The target is an ACT domain-containing protein from Rhodospirillales.

Target sequence: MQTQDRGHAPHSSTLSPRPSGSPRRKRKALPTQCFSVQALADPGTLPRVIGVFAKRGLVPSRLHAHRAPADRKDLVVDIHLADTDTEQARLIAQELRRQFCVEAVLVAEQQDVPHDR

Starting minibinder sequence: SDEAVRAAIDAISRDLSPEQARRLRRIYRDVKASAFGSDGDWDVVVEFDPDDDPRLLDLLGYILYLLFALA

Predicted starting complex, target first:
Amino acid sequence: MQTQDRGHAPHSSTLSPRPSGSPRRKRKALPTQCFSVQALADPGTLPRVIGVFAKRGLVPSRLHAHRAPADRKDLVVDIHLADTDTEQARLIAQELRRQFCVEAVLVAEQQDVPHDR
Amino acid sequence: SDEAVRAAIDAISRDLSPEQARRLRRIYRDVKASAFGSDGDWDVVVEFDPDDDPRLLDLLGYILYLLFALA
């Protein structure tokens, strides 16, 4: 099903004034990607995981690092990165998985709430 | 320890706007409280603006390294 881009519409009425001549293009908002990084509970883990994003100039919207209880051997780092497509997320996840301290990386795309389209 | 973290914050702050420098110091305060305020837990949450300087990430990594090592 095609979605109408709001650039313009052939609209003679004044209820929704949109310029005509919208190009045949669709713009989709890029999703937020959520990385869940399971890693060694070691102080060096945090700068290594964060560094993957920093060296790419990517500022996450949220970072959550936790280990509970403190005697667990695992540190979990959850990172939300806005405006990131699936291919970029795949490349980031590959780099995260190459870190010696990283045991697993799960990537999930935050879904938009469905609405009438 | 704390002195090294504060020196790093000061060094980075020279290249930041006053608003970004204030934001970095608030992050440090909140992270420090989180890292030492839990019953056997270590639980840190940081939220960033899209406009934040990526160098804040390197500093955060260093802060978290030091705080985790002290815990």

Every structure and binding outcome described here was computed rather than measured.

Against the starting design, the first baseline, E47I/L60E/F68A was predicted to bind far worse. The variant could not be placed reliably on the target. It gave up Glu47's salt bridge to target Arg62 and the Phe68 ring beside target Pro43 and Leu46, and put a charge where Leu60 had met target Ile50.

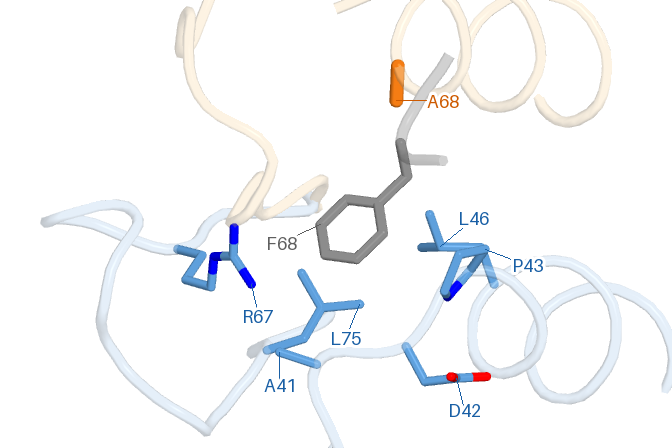
F68A overlaid on the baseline pose near target Pro43 and Leu46, with the old side chain gray, the new one orange and target residues blue. Dashes in these pictures mark polar contacts in a single prediction; only those that persist from model to model count as bonds in the text.

D41R/F48Y/L64V was also a far poorer predicted binder, with no dependable pose. Binder Phe48 had rested against target Val59 and Pro60, where an added hydroxyl may be hard to accommodate, and valine might fall short of target Leu46, which Leu64 had reached.

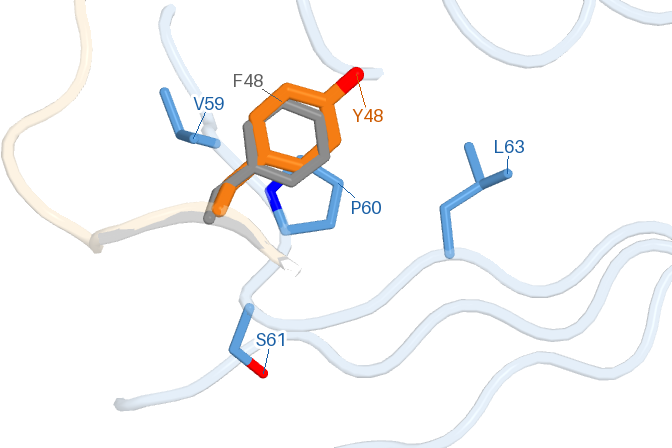
F48Y beside target Val59, Pro60 and Ser61.

V44A/F48Y/F68H was computed to be strongly unfavorable. No convincing complex emerged. Alanine favors strands less than valine, which could matter where the binder's Val44 backbone had paired with target Ala65, and both aromatic changes made contacting rings more polar.

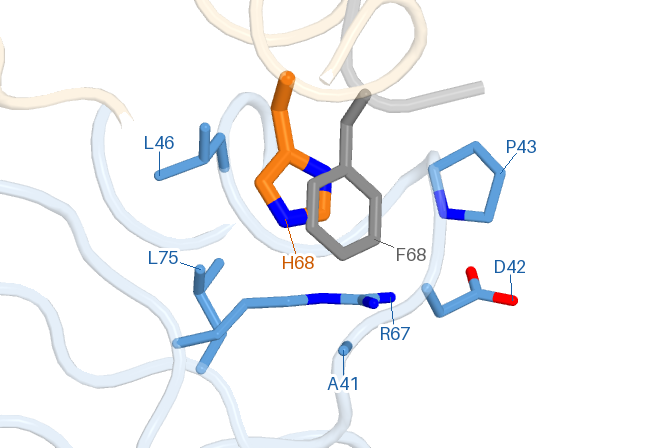
F68H with target Pro43, Leu46 and Arg67.

V45E/L57I/L64V was predicted to weaken binding greatly, and its placement was uncertain. Binder Leu57 had nestled among target Ile50, Phe53, Ala54, Val59 and Pro60. Two β-branched replacements in the binder's third helix may have disturbed that helix and its fit.

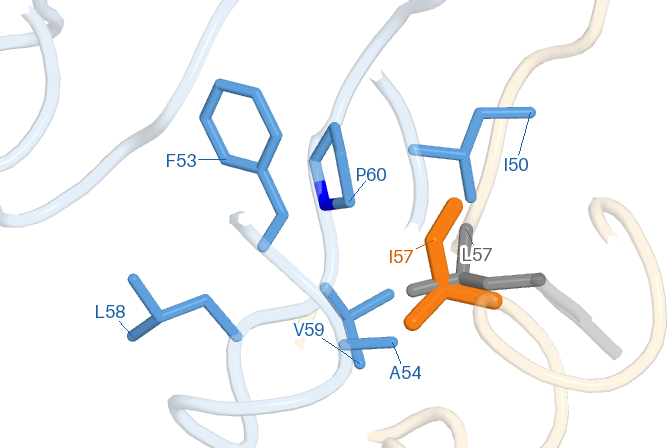
L57I among target Ile50, Phe53 and Val59.

V45T/E47P/F68L gave a much poorer predicted binder, without a settled pose. Proline removed the salt-bridging Glu47 and probably distorted the binder strand that paired with the target's, while leucine offered less surface than Phe68.

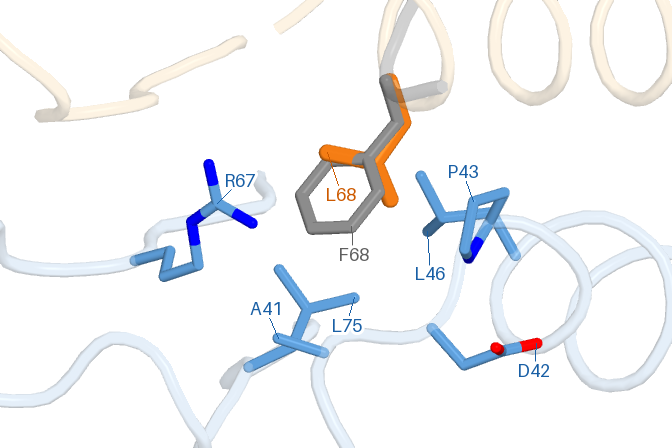
F68L near target Pro43, Leu46 and Arg67.

D41I/E47N/P54L was predicted to bind much worse. Binder Leu54 kept proline's contacts with target Gly57 and Val59, but Asn47 only grazed target Arg62, and binder Asp43 lost target His66. The missing salt bridge is a plausible cause, though it was not isolated.

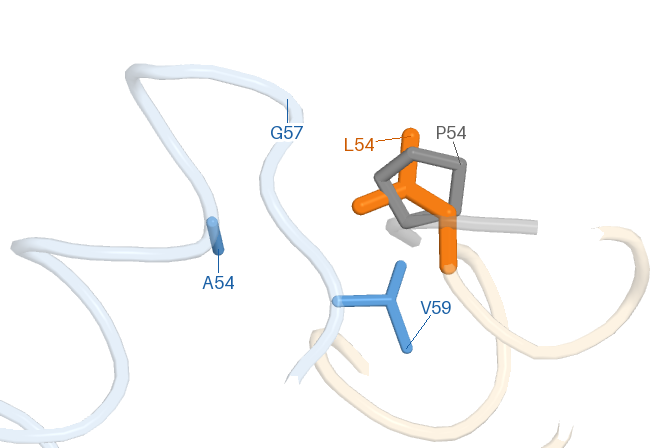
P54L beside target Gly57 and Val59.

The changes W42D/V44R/D53L were computed to be highly unfavorable, leaving no trustworthy complex. Binder Trp42 had spanned target Leu46, Ala65, Arg67 and Leu75, a largely nonpolar surface that a small, charged aspartate would presumably cover poorly.

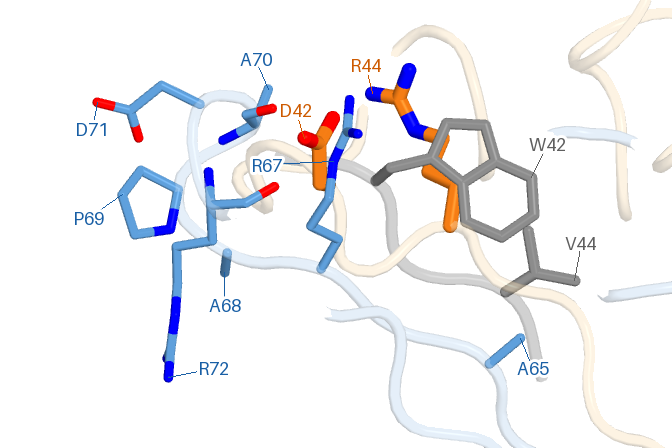
W42D/V44R overlaid on the baseline pose near target Ala65, Arg67 and Pro69.

V44L/P54V/A69Y was predicted to weaken binding. Binder Leu44 preserved the backbone pairing and Val54 added target Ala54, but Tyr69 only brushed target Pro43, against which alanine had sat closely. Binder Tyr65 and Phe68 also lost contacts with that target region, suggesting that the extra bulk displaced the helix end.

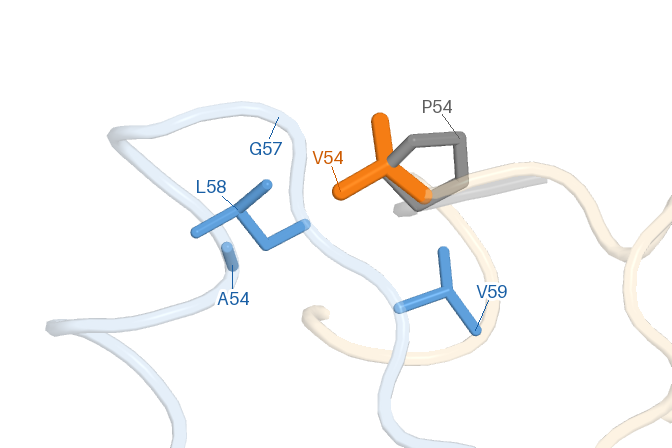
P54V with target Ala54, Gly57 and Val59.

With W42R/V44T/F48L/F68V, the design was predicted to bind far worse. Three of the binder's interface aromatics disappeared together, and without a reliable pose their separate costs could not be judged.

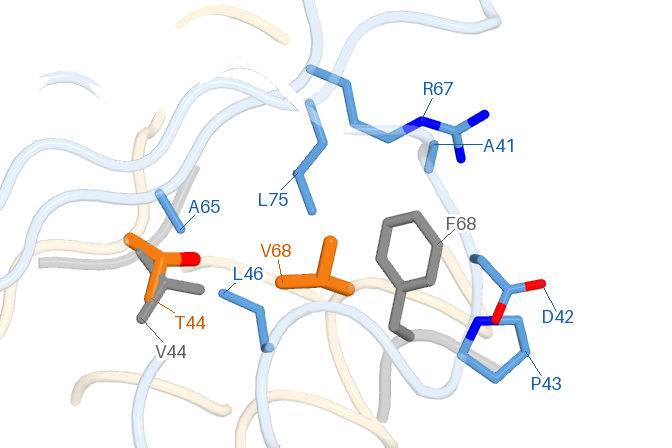
F68V/V44T near target Pro43, Leu46 and Ala65.

F48L/D53N/P54R/L57F was a far poorer predicted binder. All four binder positions had lain close to target Val59, so one hydrophobic patch faced extensive remodelling, including a new charge. No credible arrangement was found.

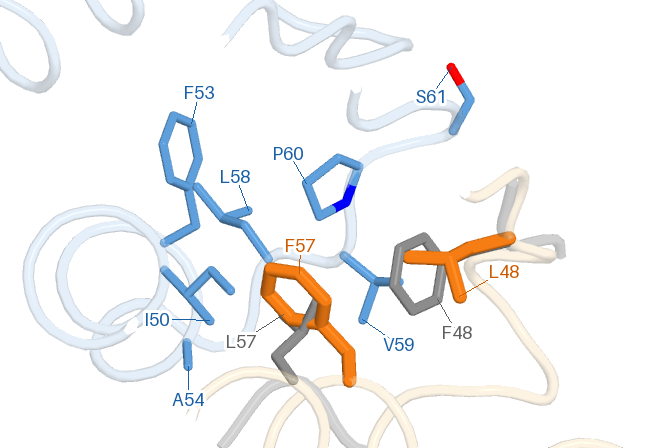
L57F/F48L beside target Phe53, Val59 and Pro60.

D41N/V44A/L64F/Y65N was computed to be unfavorable. Binder Phe64 reached target Ile50 as well as Leu46, but binder Leu60 lost its own contact with Ile50. The smaller Asn65 no longer met target Gly44, and binder Ala69 left target Pro43, so the gains may have come at the expense of packing along the helix.

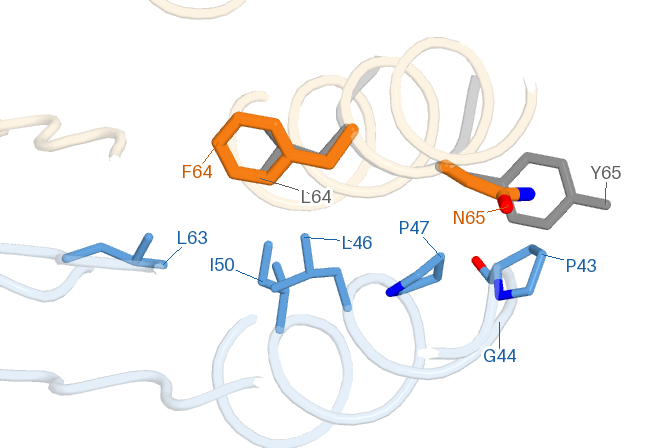
Y65N/L64F with target Pro43, Leu46, Pro47 and Ile50.

D41S/D43Y/F48K/D52N was predicted to weaken binding sharply, and the pose was unresolved. Lysine brought a charge where binder Phe48 had covered target Val59 and Pro60, probably a poor match, and binder Asp43, a hydrogen-bond partner of target His64, was gone too.

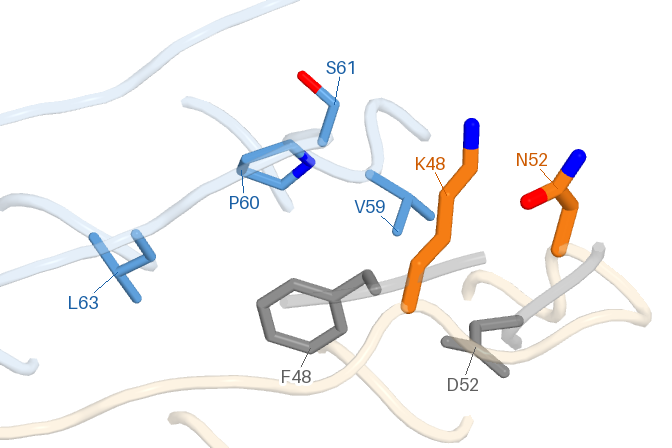
F48K/D52N near target Val59, Pro60 and Ser61.

E47P/F48L/F68R was predicted to bind far worse and could not be positioned with confidence. Proline again interrupted the binder's pairing strand, while two rings facing mostly nonpolar target surfaces were removed. Any of these might have been enough.

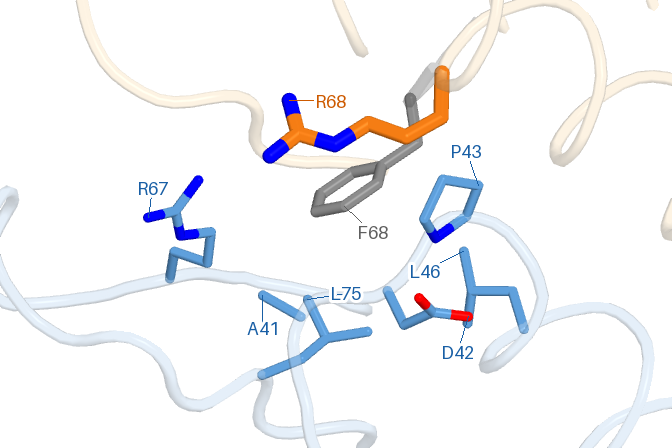
F68R beside target Asp42, Pro43 and Arg67.

The combination G40V/D41E/V45F/D49T was computed to be very unfavorable. The contacts do not explain this: binder Phe45 kept target His64 and added Arg62, while the other three positions had little or no contact before or after.

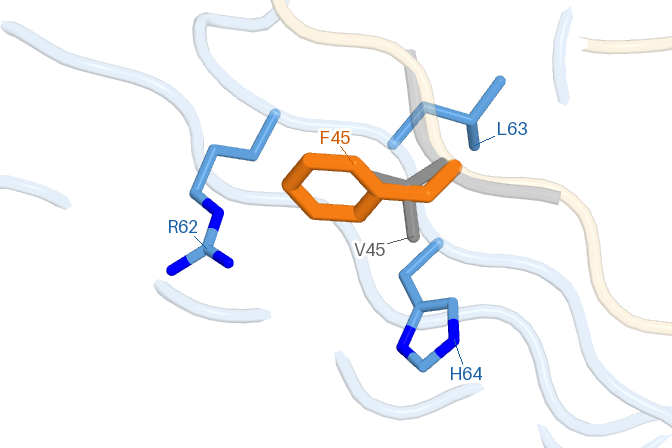
V45F with target Arg62, Leu63 and His64.

D58Y/L64H/A69F made a poorer predicted binder. Binder Tyr58 gained a hydrogen bond to the backbone of target Lys55, and binder His64 retained target Leu46. However, Phe69 lost target Pro43, and binder Tyr65 lost target Gly44 and Pro47. As with A69Y, an aromatic ring may have fitted badly at the helix end.

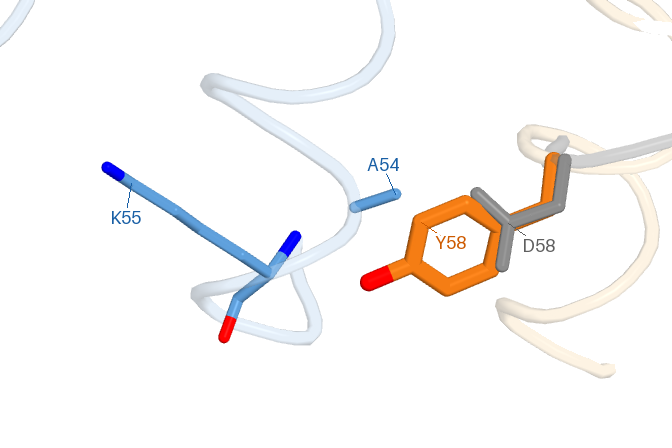
D58Y beside target Ala54 and Lys55.

D43N/V45T/F68W was predicted to strengthen binding and became the baseline. The hydrogen bond to target His64 passed from binder Asp43 to Thr45, which also leaned on target Arg62. Trp68 kept all of phenylalanine's partners and extended to target Leu75, although binder Trp42 lost target Leu46. The larger ring plausibly filled this site better, but the other two changes may share the credit.

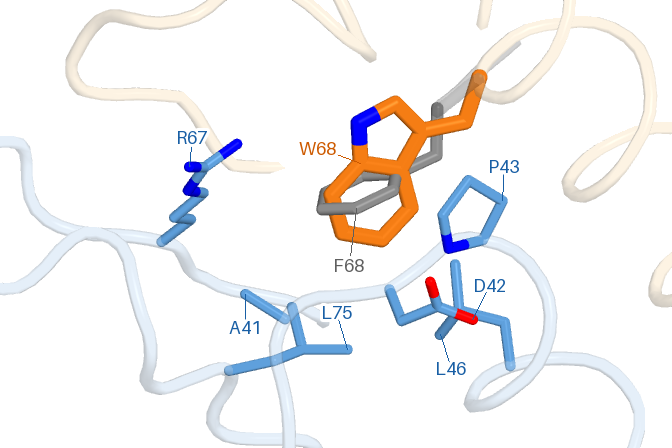
F68W among target Pro43, Leu46, Arg67 and Leu75.

Added to that baseline, W42L/L57F/D58R/A69R was predicted to bind better and was carried forward. Binder Phe57 traded target Ala54 and Val59 for Leu63, while Arg58 settled against target Ala54. Arg69 stayed on target Pro43, perhaps because a flexible chain can adapt where rigid rings could not. Leu42 shed most of tryptophan's contacts but kept target Arg67. L57F had also appeared in a far poorer variant, a reminder that a combined result does not judge each change.

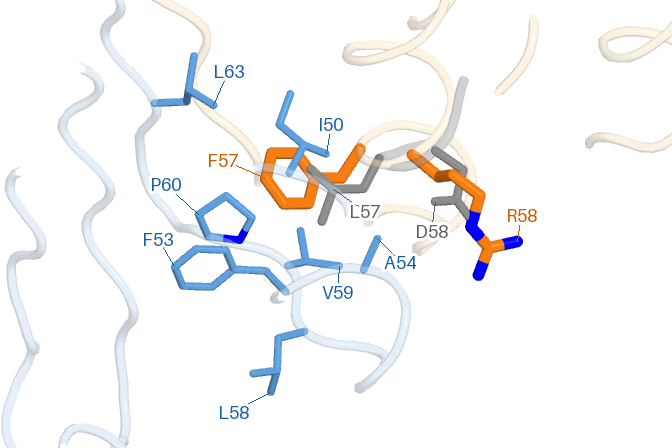
L57F/D58R with target Ile50, Phe53, Ala54 and Leu63.

D39N/L64H/Y65E was computed to be favorable and became the next baseline. Binder His64 held target Leu46, Glu65 kept target Pro43 and Pro47 but not Gly44, and Asn39 made no lasting contact. Elsewhere, binder Phe57 gained target Ala54 and Val59, and binder Leu60 recovered target Ile50. Better seating of the helix may have outweighed the losses, which included the backbone hydrogen bond from binder Leu42 to target Arg67.

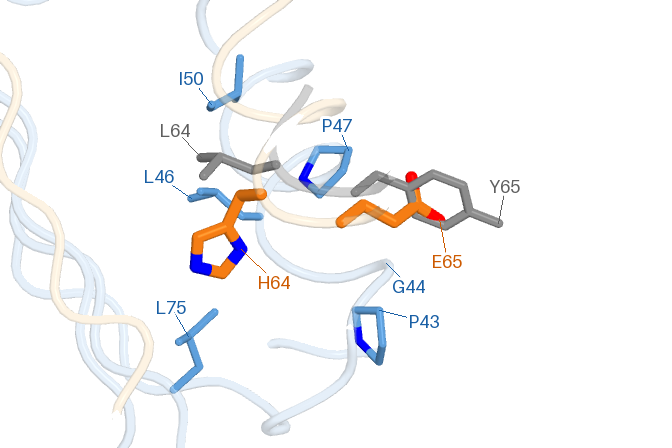
Y65E/L64H near target Pro43, Leu46 and Pro47.

Relative to this baseline, E47M/F48Y/G61N was a far poorer predicted binder, with no reliable pose. Methionine could not form the salt bridge to target Arg62, and tyrosine again added a hydroxyl near target Val59. Asparagine may also have crowded target Leu46, Pro47 and Ile50, which binder Gly61 had just skimmed.

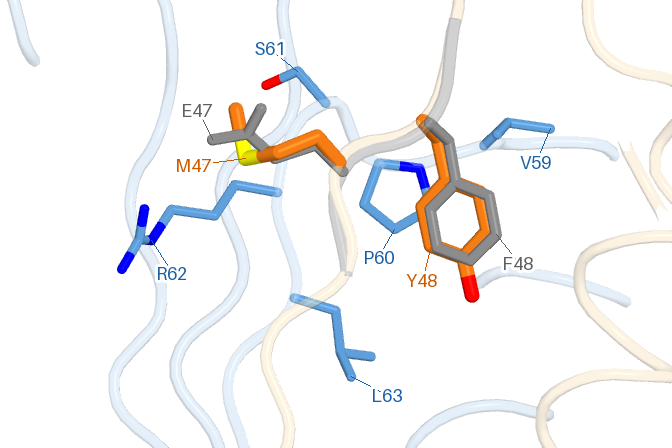
F48Y/E47M beside target Val59, Pro60 and Arg62.

The best design therefore combined D43N/V45T/F68W, W42L/L57F/D58R/A69R and D39N/L64H/Y65E. It was predicted to bind far better than the start, with a confidently modelled interface.

Final sequence: SDEAVRAAIDAISRDLSPEQARRLRRIYRDVKASAFGSNGDLNVTVEFDPDDDPRLFRLLGYIHELLWRLA

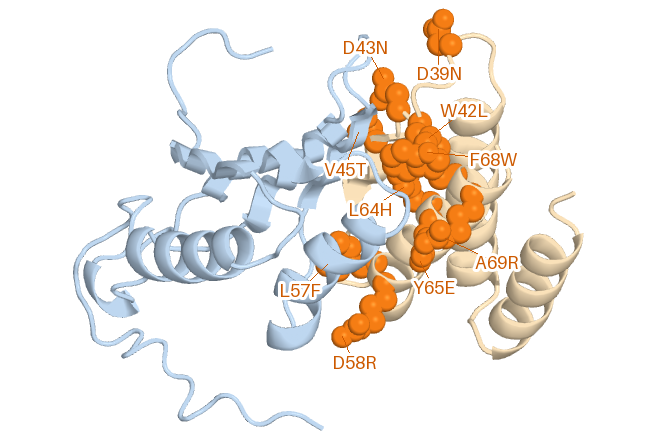
The final complex, with the target pale blue, the binder pale orange and side chains that differ from the start as orange spheres.

The predictions favor a binder that meets this target with both a strand and a helix. On the strand, the backbones of Val44, Val46 and Phe48 paired with target Ala65, Leu63 and Ser61. The favored side chains were a small hydrogen-bonding threonine at 45 for target His64, glutamate at 47 for target Arg62, and phenylalanine at 48 for target Val59 and Pro60. Every variant that replaced binder Glu47 or Phe48 was predicted to bind far worse, although always alongside other changes.

On the helix, the predictions favor large hydrophobic anchors: binder Phe57, supported by Leu60, in the patch around target Ile50, and Trp68 between target Pro43 and Leu75. Polar or charged residues were accommodated at binder positions 58, 64, 65 and 69. With the same caution about combined changes, the predictions argue against proline in the binder's strand, anything smaller or more polar in place of the large ring at 68, and aromatic bulk at 69.